Target, a SnoaL-like domain-containing protein (possibly one domain of it): MPSSPEETLRRMLDLMLVKDTDAAADLWAEDGVAEFPFAVGTSPRLVTGRDAIRVYLGRLPGVLDMREVPAITVHHMENPDTVVAEFSATGRTLCTGEPYRLDYIAVITVQDGLITRYRDYWNPLATASATGTLPELLDALGTEVAR

Starting minibinder, 94 residues: GPPDLSDPAVRRRQRRILARELRRIVRKPIRYIRKNADNPESPLDLDTHPEPEVVKKLGDMVYFLYPGLAARLLRVFTEAEVRAQIRGILRASR

Folding the sequences together gives this model.
Amino acid sequence: MPSSPEETLRRMLDLMLVKDTDAAADLWAEDGVAEFPFAVGTSPRLVTGRDAIRVYLGRLPGVLDMREVPAITVHHMENPDTVVAEFSATGRTLCTGEPYRLDYIAVITVQDGLITRYRDYWNPLATASATGTLPELLDALGTEVAR
Amino acid sequence: GPPDLSDPAVRRRQRRILARELRRIVRKPIRYIRKNADNPESPLDLDTHPEPEVVKKLGDMVYFLYPGLAARLLRVFTEAEVRAQIRGILRASR
């Protein structure tokens, strides 16, 4: 029986918590897509394909050492292939060494037991503040407007 | 215009400029790692993490948080050379 979207999300988060990012990438369809609708500046808005997703996921532990997912709420849809999840992640950042907490909304679609689409509404201001890069983000955004 | 990287002297100057920028970015995280070497809550302490793992994570931080600089670095350095630069900075921080 193929895993549900909720089971697949929980499995991916568990794999990311133990830093097995290759196994996490294997949960994605070969042509699966990660989207980041709130990305700004030079951050990617789209990562297409399992190979690119593997690179993306492999780099996350160097930025955010996620140690716990203390809360997750899953909202089920009329389409059973898709769920909306609200979850928190806590851990420490490499850049500052300080504890962080970030909250996410994700829309995940799973077909034939593999992630085909993952829309990650991560918060760029909260992430930049947590990683100590807010001044760089604001400068980059100001340069884009200053033409 | 943009520097002509086909000219070896221009390429060598760009490598020096970008290595200095890289050092500025990784100096703070490296200082934190050194100050917290005995702290089990540290994400990257050298007592429990091999040096190549620390170097890789510092590189991943640069690629993820500073993609503009990363693109410029990778025009004049391979990824292995970027790791070698970071390793040198890390070792010099002792």
């Amino acid at each position: 029986m193929p895993s549900s979207p909720e089971e697949t999300l929980r499995r991916m988060l568990d794999l990311m918590l133990v830093k097995d990012t290759d196994a996490a990438a294997d949960l994605w369809a070969e042509d699966g897509v990660a989207e980041f609708p709130f990305a700004v500046g030079t951050s990617p808005r789209l990562v297409t394909g399992r190979d690119a997703i593997r690179v993306y996921l492999g780099r996350l532990p160097g930025v955010l050492d996620m140690r716990e997912v203390p809360a997750i709420t899953v909202h089920h849809m009329e389409n059973p292939d898709t769920v909306v999840a609200e979850f928190s992640a806590t851990g420490r950042t490499l850049c500052t060494g300080e504890p962080y907490r970030l909250d996410y909304i994700a829309v995940i679609t799973v077909q034939d037991g593999l992630i085909t689409r993952y829309r990650d509404y991560w918060n760029p201001l909260a992430t930049a503040s947590a990683t100590g890069t807010l001044p760089e983000l604001l400068d980059a955004l100001g340069t884009e407007v200053a033409r | 215009g943009p520097p002509d990287l086909s000219d070896p002297a221009v390429r060598r100057r760009q490598r020096r400029i970008l290595a200095r920028e890289l050092r500025r970015i990784v100096r703070k995280p490296i200082r934190y790692i050194r100050k917290n070497a005995d702290n089990p809550e540290s994400p990257l302490d050298l007592d429990t993490h091999p040096e190549p793992e620390v170097v890789k994570k510092l590189g991943d931080m640069v690629y993820f948080l500073y993609p503009g600089l990363a693109a410029r670095l990778l025009r004049v350095f391979t990824e292995a050379e970027v790791r070698a630069q970071i390793r040198g900075i890390l070792r010099a921080s002792r």

The site on the target spans a helical stretch from Tyr56 to Val63, nearby Asp65 and Arg67, a loop from Arg92 to Glu98, the Thr42–Ser43 loop, and Thr131 to Glu136. All structures and changes in binding described here are computed, and none is measured. Each step mutates the template, the best design so far, and is compared with it. Mutated residues belong to the binder, and the residues they touch to the target.

The first step puts serine in place of Pro67, which lies in helix 3 against target Thr42. Predicted affinity is lower, and no reliable bound arrangement emerges. Serine probably lacks the rigidity and nonpolar surface that the proline ring supplies.

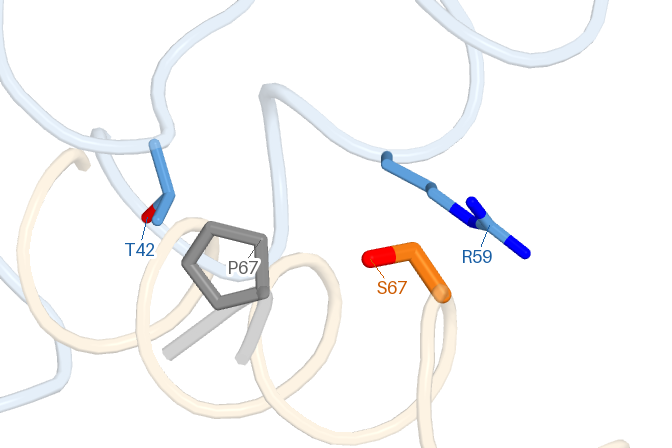
Serine (orange) in place of Pro67 (gray), overlaid on the template's pose, with target Thr42 and Arg59 (blue). In every panel, a dashed line is a polar contact in that particular model; the text counts only contacts that most of the models share.

Next comes lysine in place of Phe64, a helix 2 residue resting on target Tyr56, Leu60 and Val63. This gives lower predicted affinity and an uncertain pose. A positive charge likely suits this nonpolar patch poorly, especially beside target Arg59.

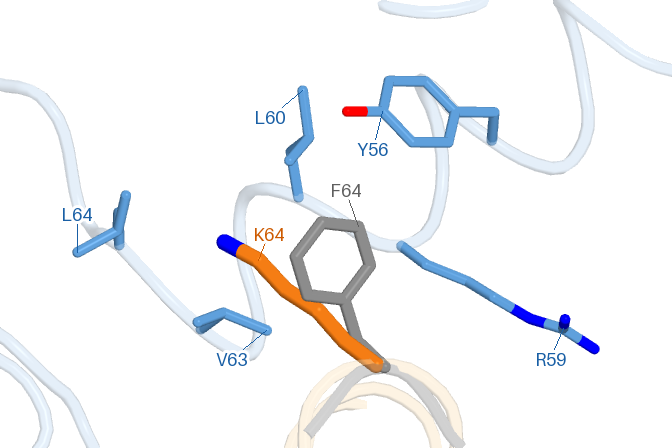
Lysine in place of Phe64, overlaid on the template's pose, with target Tyr56, Arg59, Leu60, Val63 and Leu64.

The third step combines aspartate in place of Asn39, tyrosine in place of Lys57 and leucine in place of Phe64. Asn39, in a loop, has no steady partner, Lys57 in helix 2 touches Gly62, and Phe64 covers the nonpolar patch. Predicted affinity is higher, and this design becomes the template. Tyr57 lies across target Pro61 and Gly62, Leu64 meets Arg59 and Val63, and binder Ile33 reaches target Leu94, while Asp39 remains unpaired. Broader packing may help, but no single mutation can be credited.

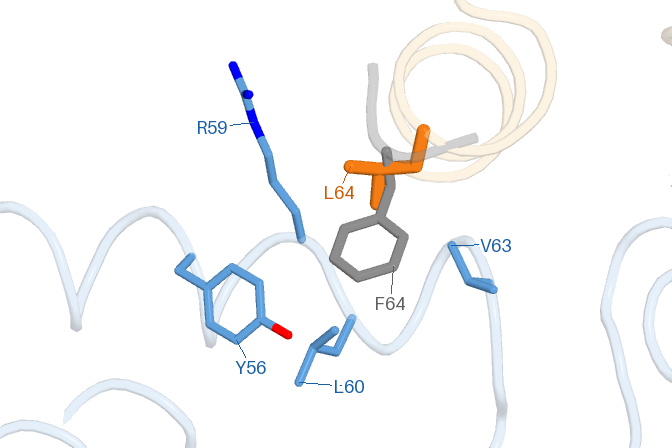
Leucine in place of Phe64, with target Tyr56, Arg59, Leu60 and Val63.

Glutamate is then tried in place of Asp60, which leans from helix 2 against target Arg59 and forms a salt bridge with it. Predicted affinity is much lower, and the binder cannot be placed with confidence. The charge is unchanged, so the longer side chain may be a poor fit.

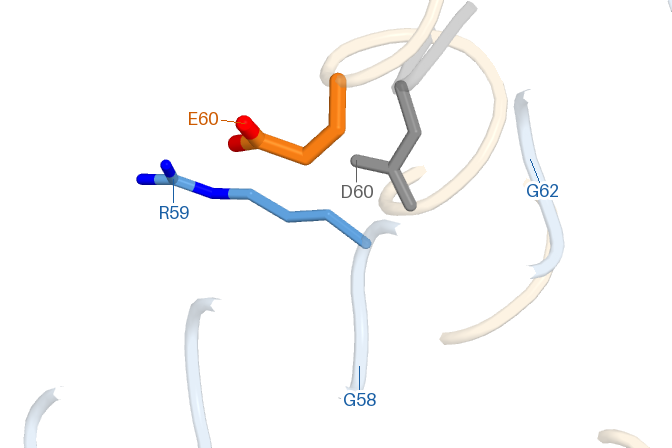
Glutamate in place of Asp60, with target Gly58, Arg59 and Gly62.

The fifth step places lysine in place of Leu64, which contacts target Arg59 and Val63. The result is much lower predicted affinity, with no dependable pose. As before, a charge on the nonpolar patch is the likely cause.

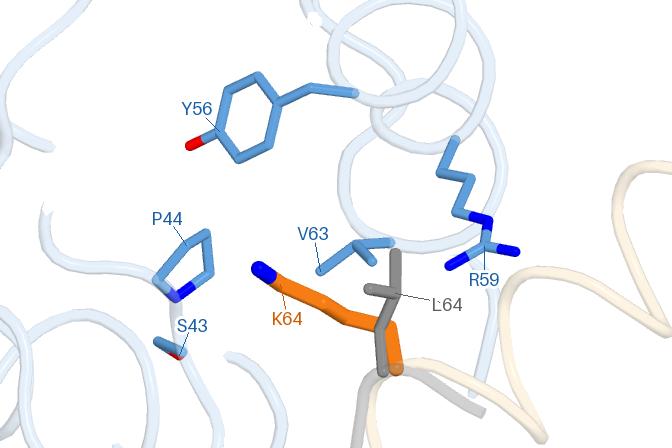
Lysine in place of Leu64, with target Ser43, Pro44, Tyr56, Arg59 and Val63.

The sixth step brings together tyrosine in place of Leu44, methionine in place of Asp60 and serine in place of Pro67. The original residues touch target Leu94, Arg59 and Thr42, respectively. Predicted affinity is far lower, and the complex is poorly defined. Serine was already unfavorable alone, and methionine cannot form a salt bridge, but the contributions are inseparable.

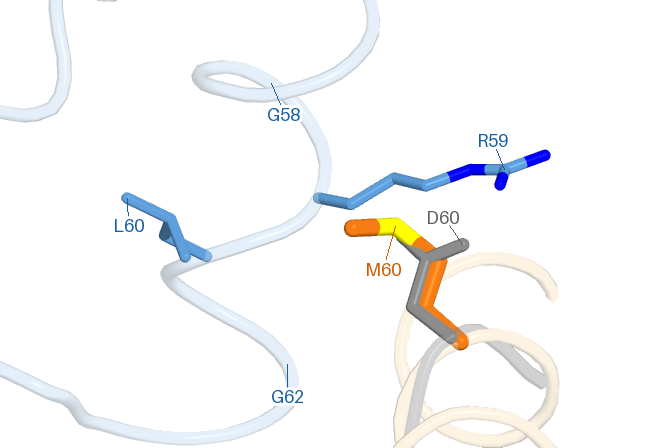
Methionine in place of Asp60, overlaid on the template's pose, with target Gly58, Arg59, Leu60 and Gly62.

Alanine follows in place of Pro67, the neighbor of target Thr42. Much lower predicted affinity results, without a trustworthy pose. Alanine is nonpolar, so serine's polarity seems an incomplete explanation for the earlier loss.

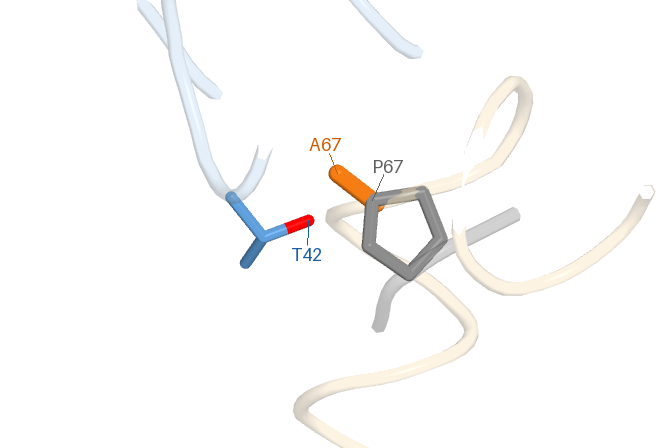
Alanine in place of Pro67, with target Thr42.

The eighth step has arginine in place of Leu64, beside target Arg59 and Val63. Here predicted affinity is far lower and the binding mode is unresolved. Arginine probably shares lysine's difficulty, bringing a positive charge onto nonpolar surface near another positive charge.

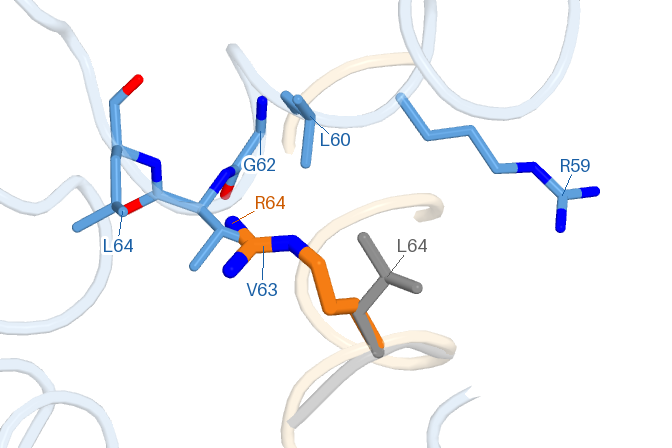
Arginine in place of Leu64, overlaid on the template's pose, with target Arg59, Leu60, Gly62, Val63 and Leu64.

The ninth step introduces glutamine in place of Tyr32, valine in place of Tyr57 and phenylalanine in place of Leu64. In the template, Tyr32 of helix 1 touches target Gly97, Tyr57 covers Pro61 and Gly62, and Leu64 meets Arg59 and Val63. Predicted affinity is about the same, so the template stays. Gln32 grazes Cys95 and Thr96, Val57 meets Gly62 and Leu94, and Phe64 regains its original partners. Elsewhere, binder Asn36 hydrogen-bonds to the backbone of target Thr96, and binder Asp39 and Glu41 engage target Arg92. The binder gives up Leu44's packing, Lys56's hydrogen bond and Asp60's salt bridge, so gains and losses may cancel.

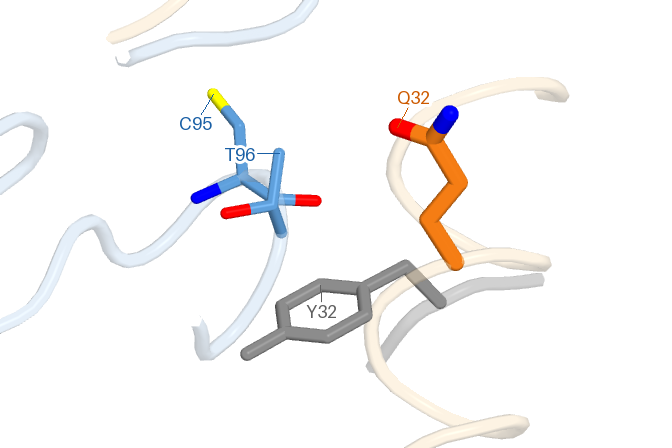
Glutamine in place of Tyr32, with the template overlaid on the new pose, beside target Cys95 and Thr96.

With tryptophan in place of Tyr32, which rests on target Gly97, predicted affinity is lower. The pose is uncertain, though the larger ring may crowd the target loop.

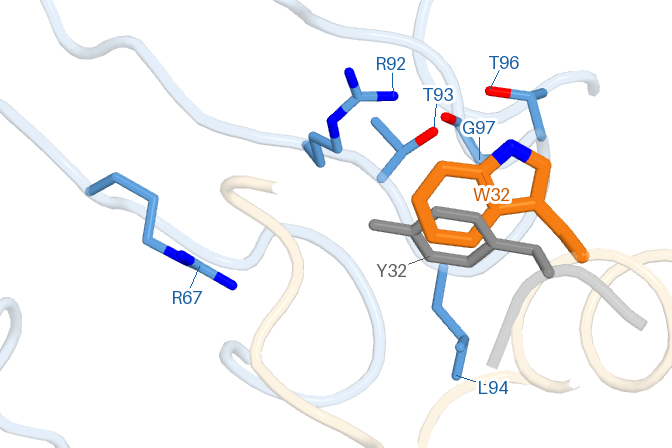
Tryptophan in place of Tyr32, with target Arg67, Arg92, Thr93, Leu94, Thr96 and Gly97.

The eleventh step puts leucine in place of Pro67, against target Thr42. Predicted affinity is much lower, and no convincing complex forms. Since small, polar and larger nonpolar replacements all fare poorly, proline's shape or backbone restraint probably matters.

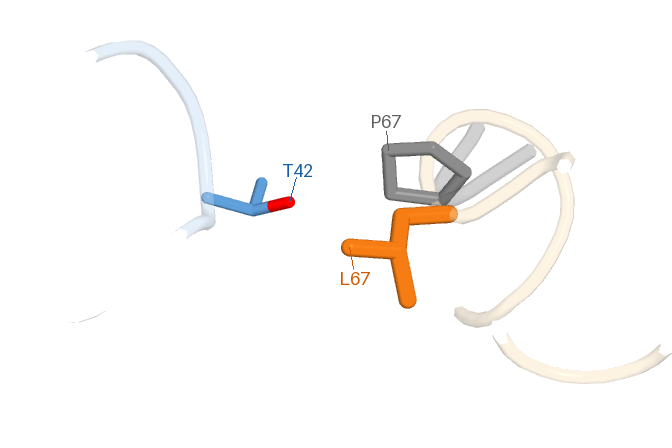
Leucine in place of Pro67, overlaid on the template's pose, with target Thr42.

Leucine is next tried in place of Pro29, which sits in helix 1 against target Leu94 and Cys95. Predicted affinity is much higher, making this the template. Leu29 only brushes Cys95, so its own contacts do not explain the gain. Binder Lys28 now forms a salt bridge with target Glu136, binder Ile33 shifts from target Leu94 to Cys95, and binder Asn36 hydrogen-bonds to the target's Thr96 backbone. Binder Tyr32 and Leu44 lose their packing. Removing a proline may let helix 1 settle more favorably.

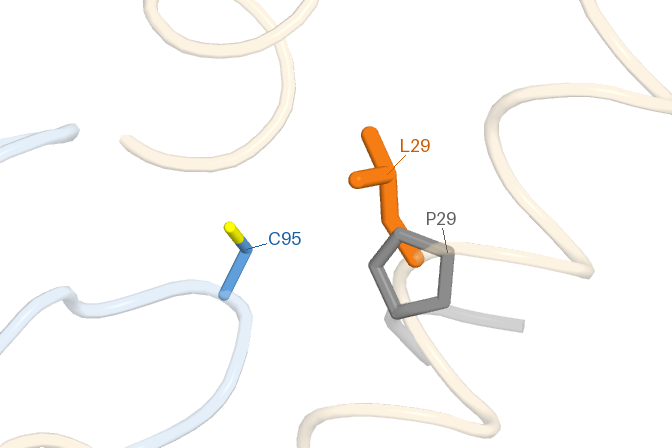
Leucine in place of Pro29, with the template overlaid on the new pose, beside target Cys95.

The thirteenth step has arginine in place of Tyr66, a loop residue lying on target Thr133 and Glu136. Far lower predicted affinity follows, with the pose in doubt. Although arginine could pair with the glutamate, the flat aromatic ring appears more useful.

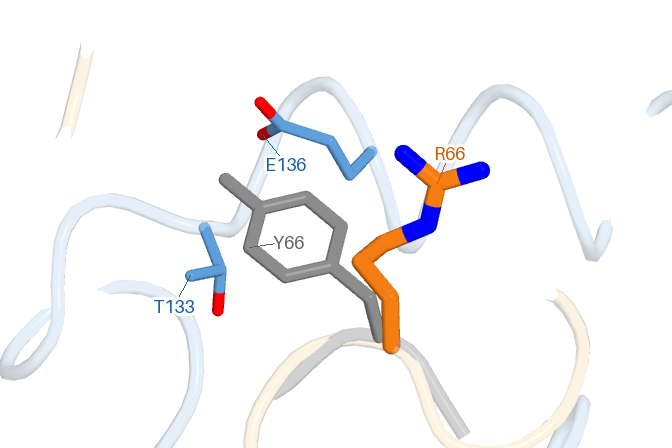
Arginine in place of Tyr66, with target Thr133 and Glu136.

Glutamine in place of Tyr32, which now only skims target Cys95, is then tested alone. Predicted affinity is higher, and the mutation joins the template. Gln32 hydrogen-bonds to the Cys95 backbone, suggesting that a slim polar side chain suits this loop better than a ring. The ninth step showed no such bond, but had Pro29 and other accompanying mutations.

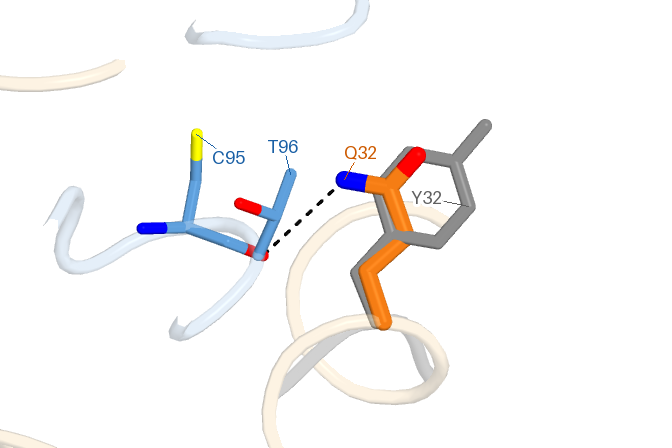
Glutamine in place of Tyr32, with target Cys95 and Thr96.

The fifteenth step puts tryptophan in place of Leu65, which reaches from helix 2 to target Val63, Cys95, Thr131 and Thr133. Predicted affinity is much lower. Trp65 keeps the same partners, and binder Gln32, Met61 and Tyr66 make new contacts. However, binder Tyr66 leaves target Thr133 and binder Pro67 leaves target Ser43, so the added bulk may displace its neighbors.

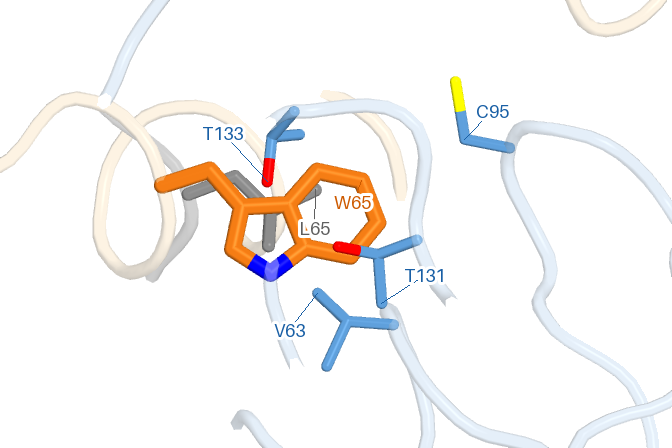
Tryptophan in place of Leu65, with target Val63, Cys95, Thr131 and Thr133.

Tryptophan is also tried in place of Ser42, a loop residue in faint contact with target Arg67. The outcome is far lower predicted affinity. Trp42 spreads over Thr93, Leu94, Thr96 and Gly97, but binder Glu41 and Pro43 no longer pack against target Arg92, nor binder Pro67 against target Ser43. The new contacts apparently cost more than they supply.

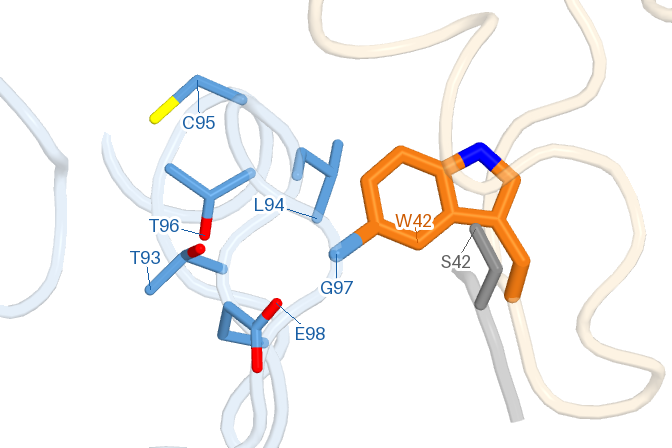
Tryptophan in place of Ser42, with target Thr93, Leu94, Cys95, Thr96, Gly97 and Glu98.

The best design comes from the fourteenth step and carries Leu29, Gln32, Asp39, Tyr57 and Leu64. Its interface is confidently modelled, and its predicted affinity is much higher than at the start.

Final sequence: GPPDLSDPAVRRRQRRILARELRRIVRKLIRQIRKNADDPESPLDLDTHPEPEVVKYLGDMVYLLYPGLAARLLRVFTEAEVRAQIRGILRASR

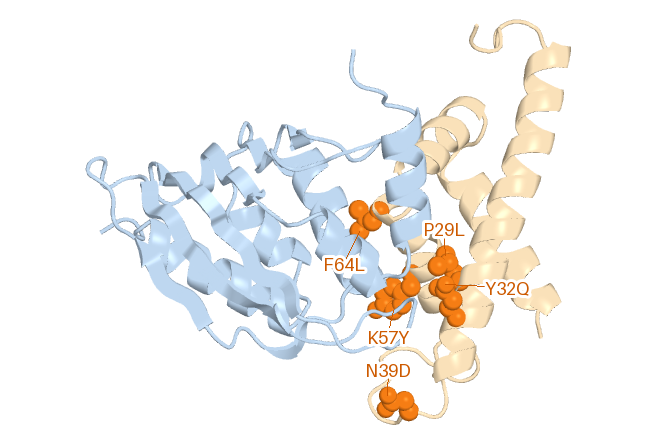
The final complex, with the target pale blue, the binder pale orange and the side chains changed from the start as orange spheres.

The predictions favor a nonpolar center: leucine or phenylalanine at binder position 64 over target Tyr56, Leu60 and Val63, and leucine at 65 between target Val63, Cys95, Thr131 and Thr133. Beside these, they favor binder Tyr66 on target Thr133 and Glu136, binder Pro67 at target Thr42, and a short aspartate at 60 next to target Arg59. In helix 1 they favor leucine over proline at 29 and glutamine at 32, which joins Asn36 in hydrogen bonding to the target's Cys95–Thr96 backbone. Salt bridges from binder Lys28, Asp39, Glu41 and Glu79 reach target Glu136, Arg92, Arg67 and Arg59, respectively, though their separate value is untested. The changes to avoid, by these predictions, are positive charge at 64, arginine at 66, glutamate at 60, replacement of Pro67, and tryptophan at 32, 42 or 65.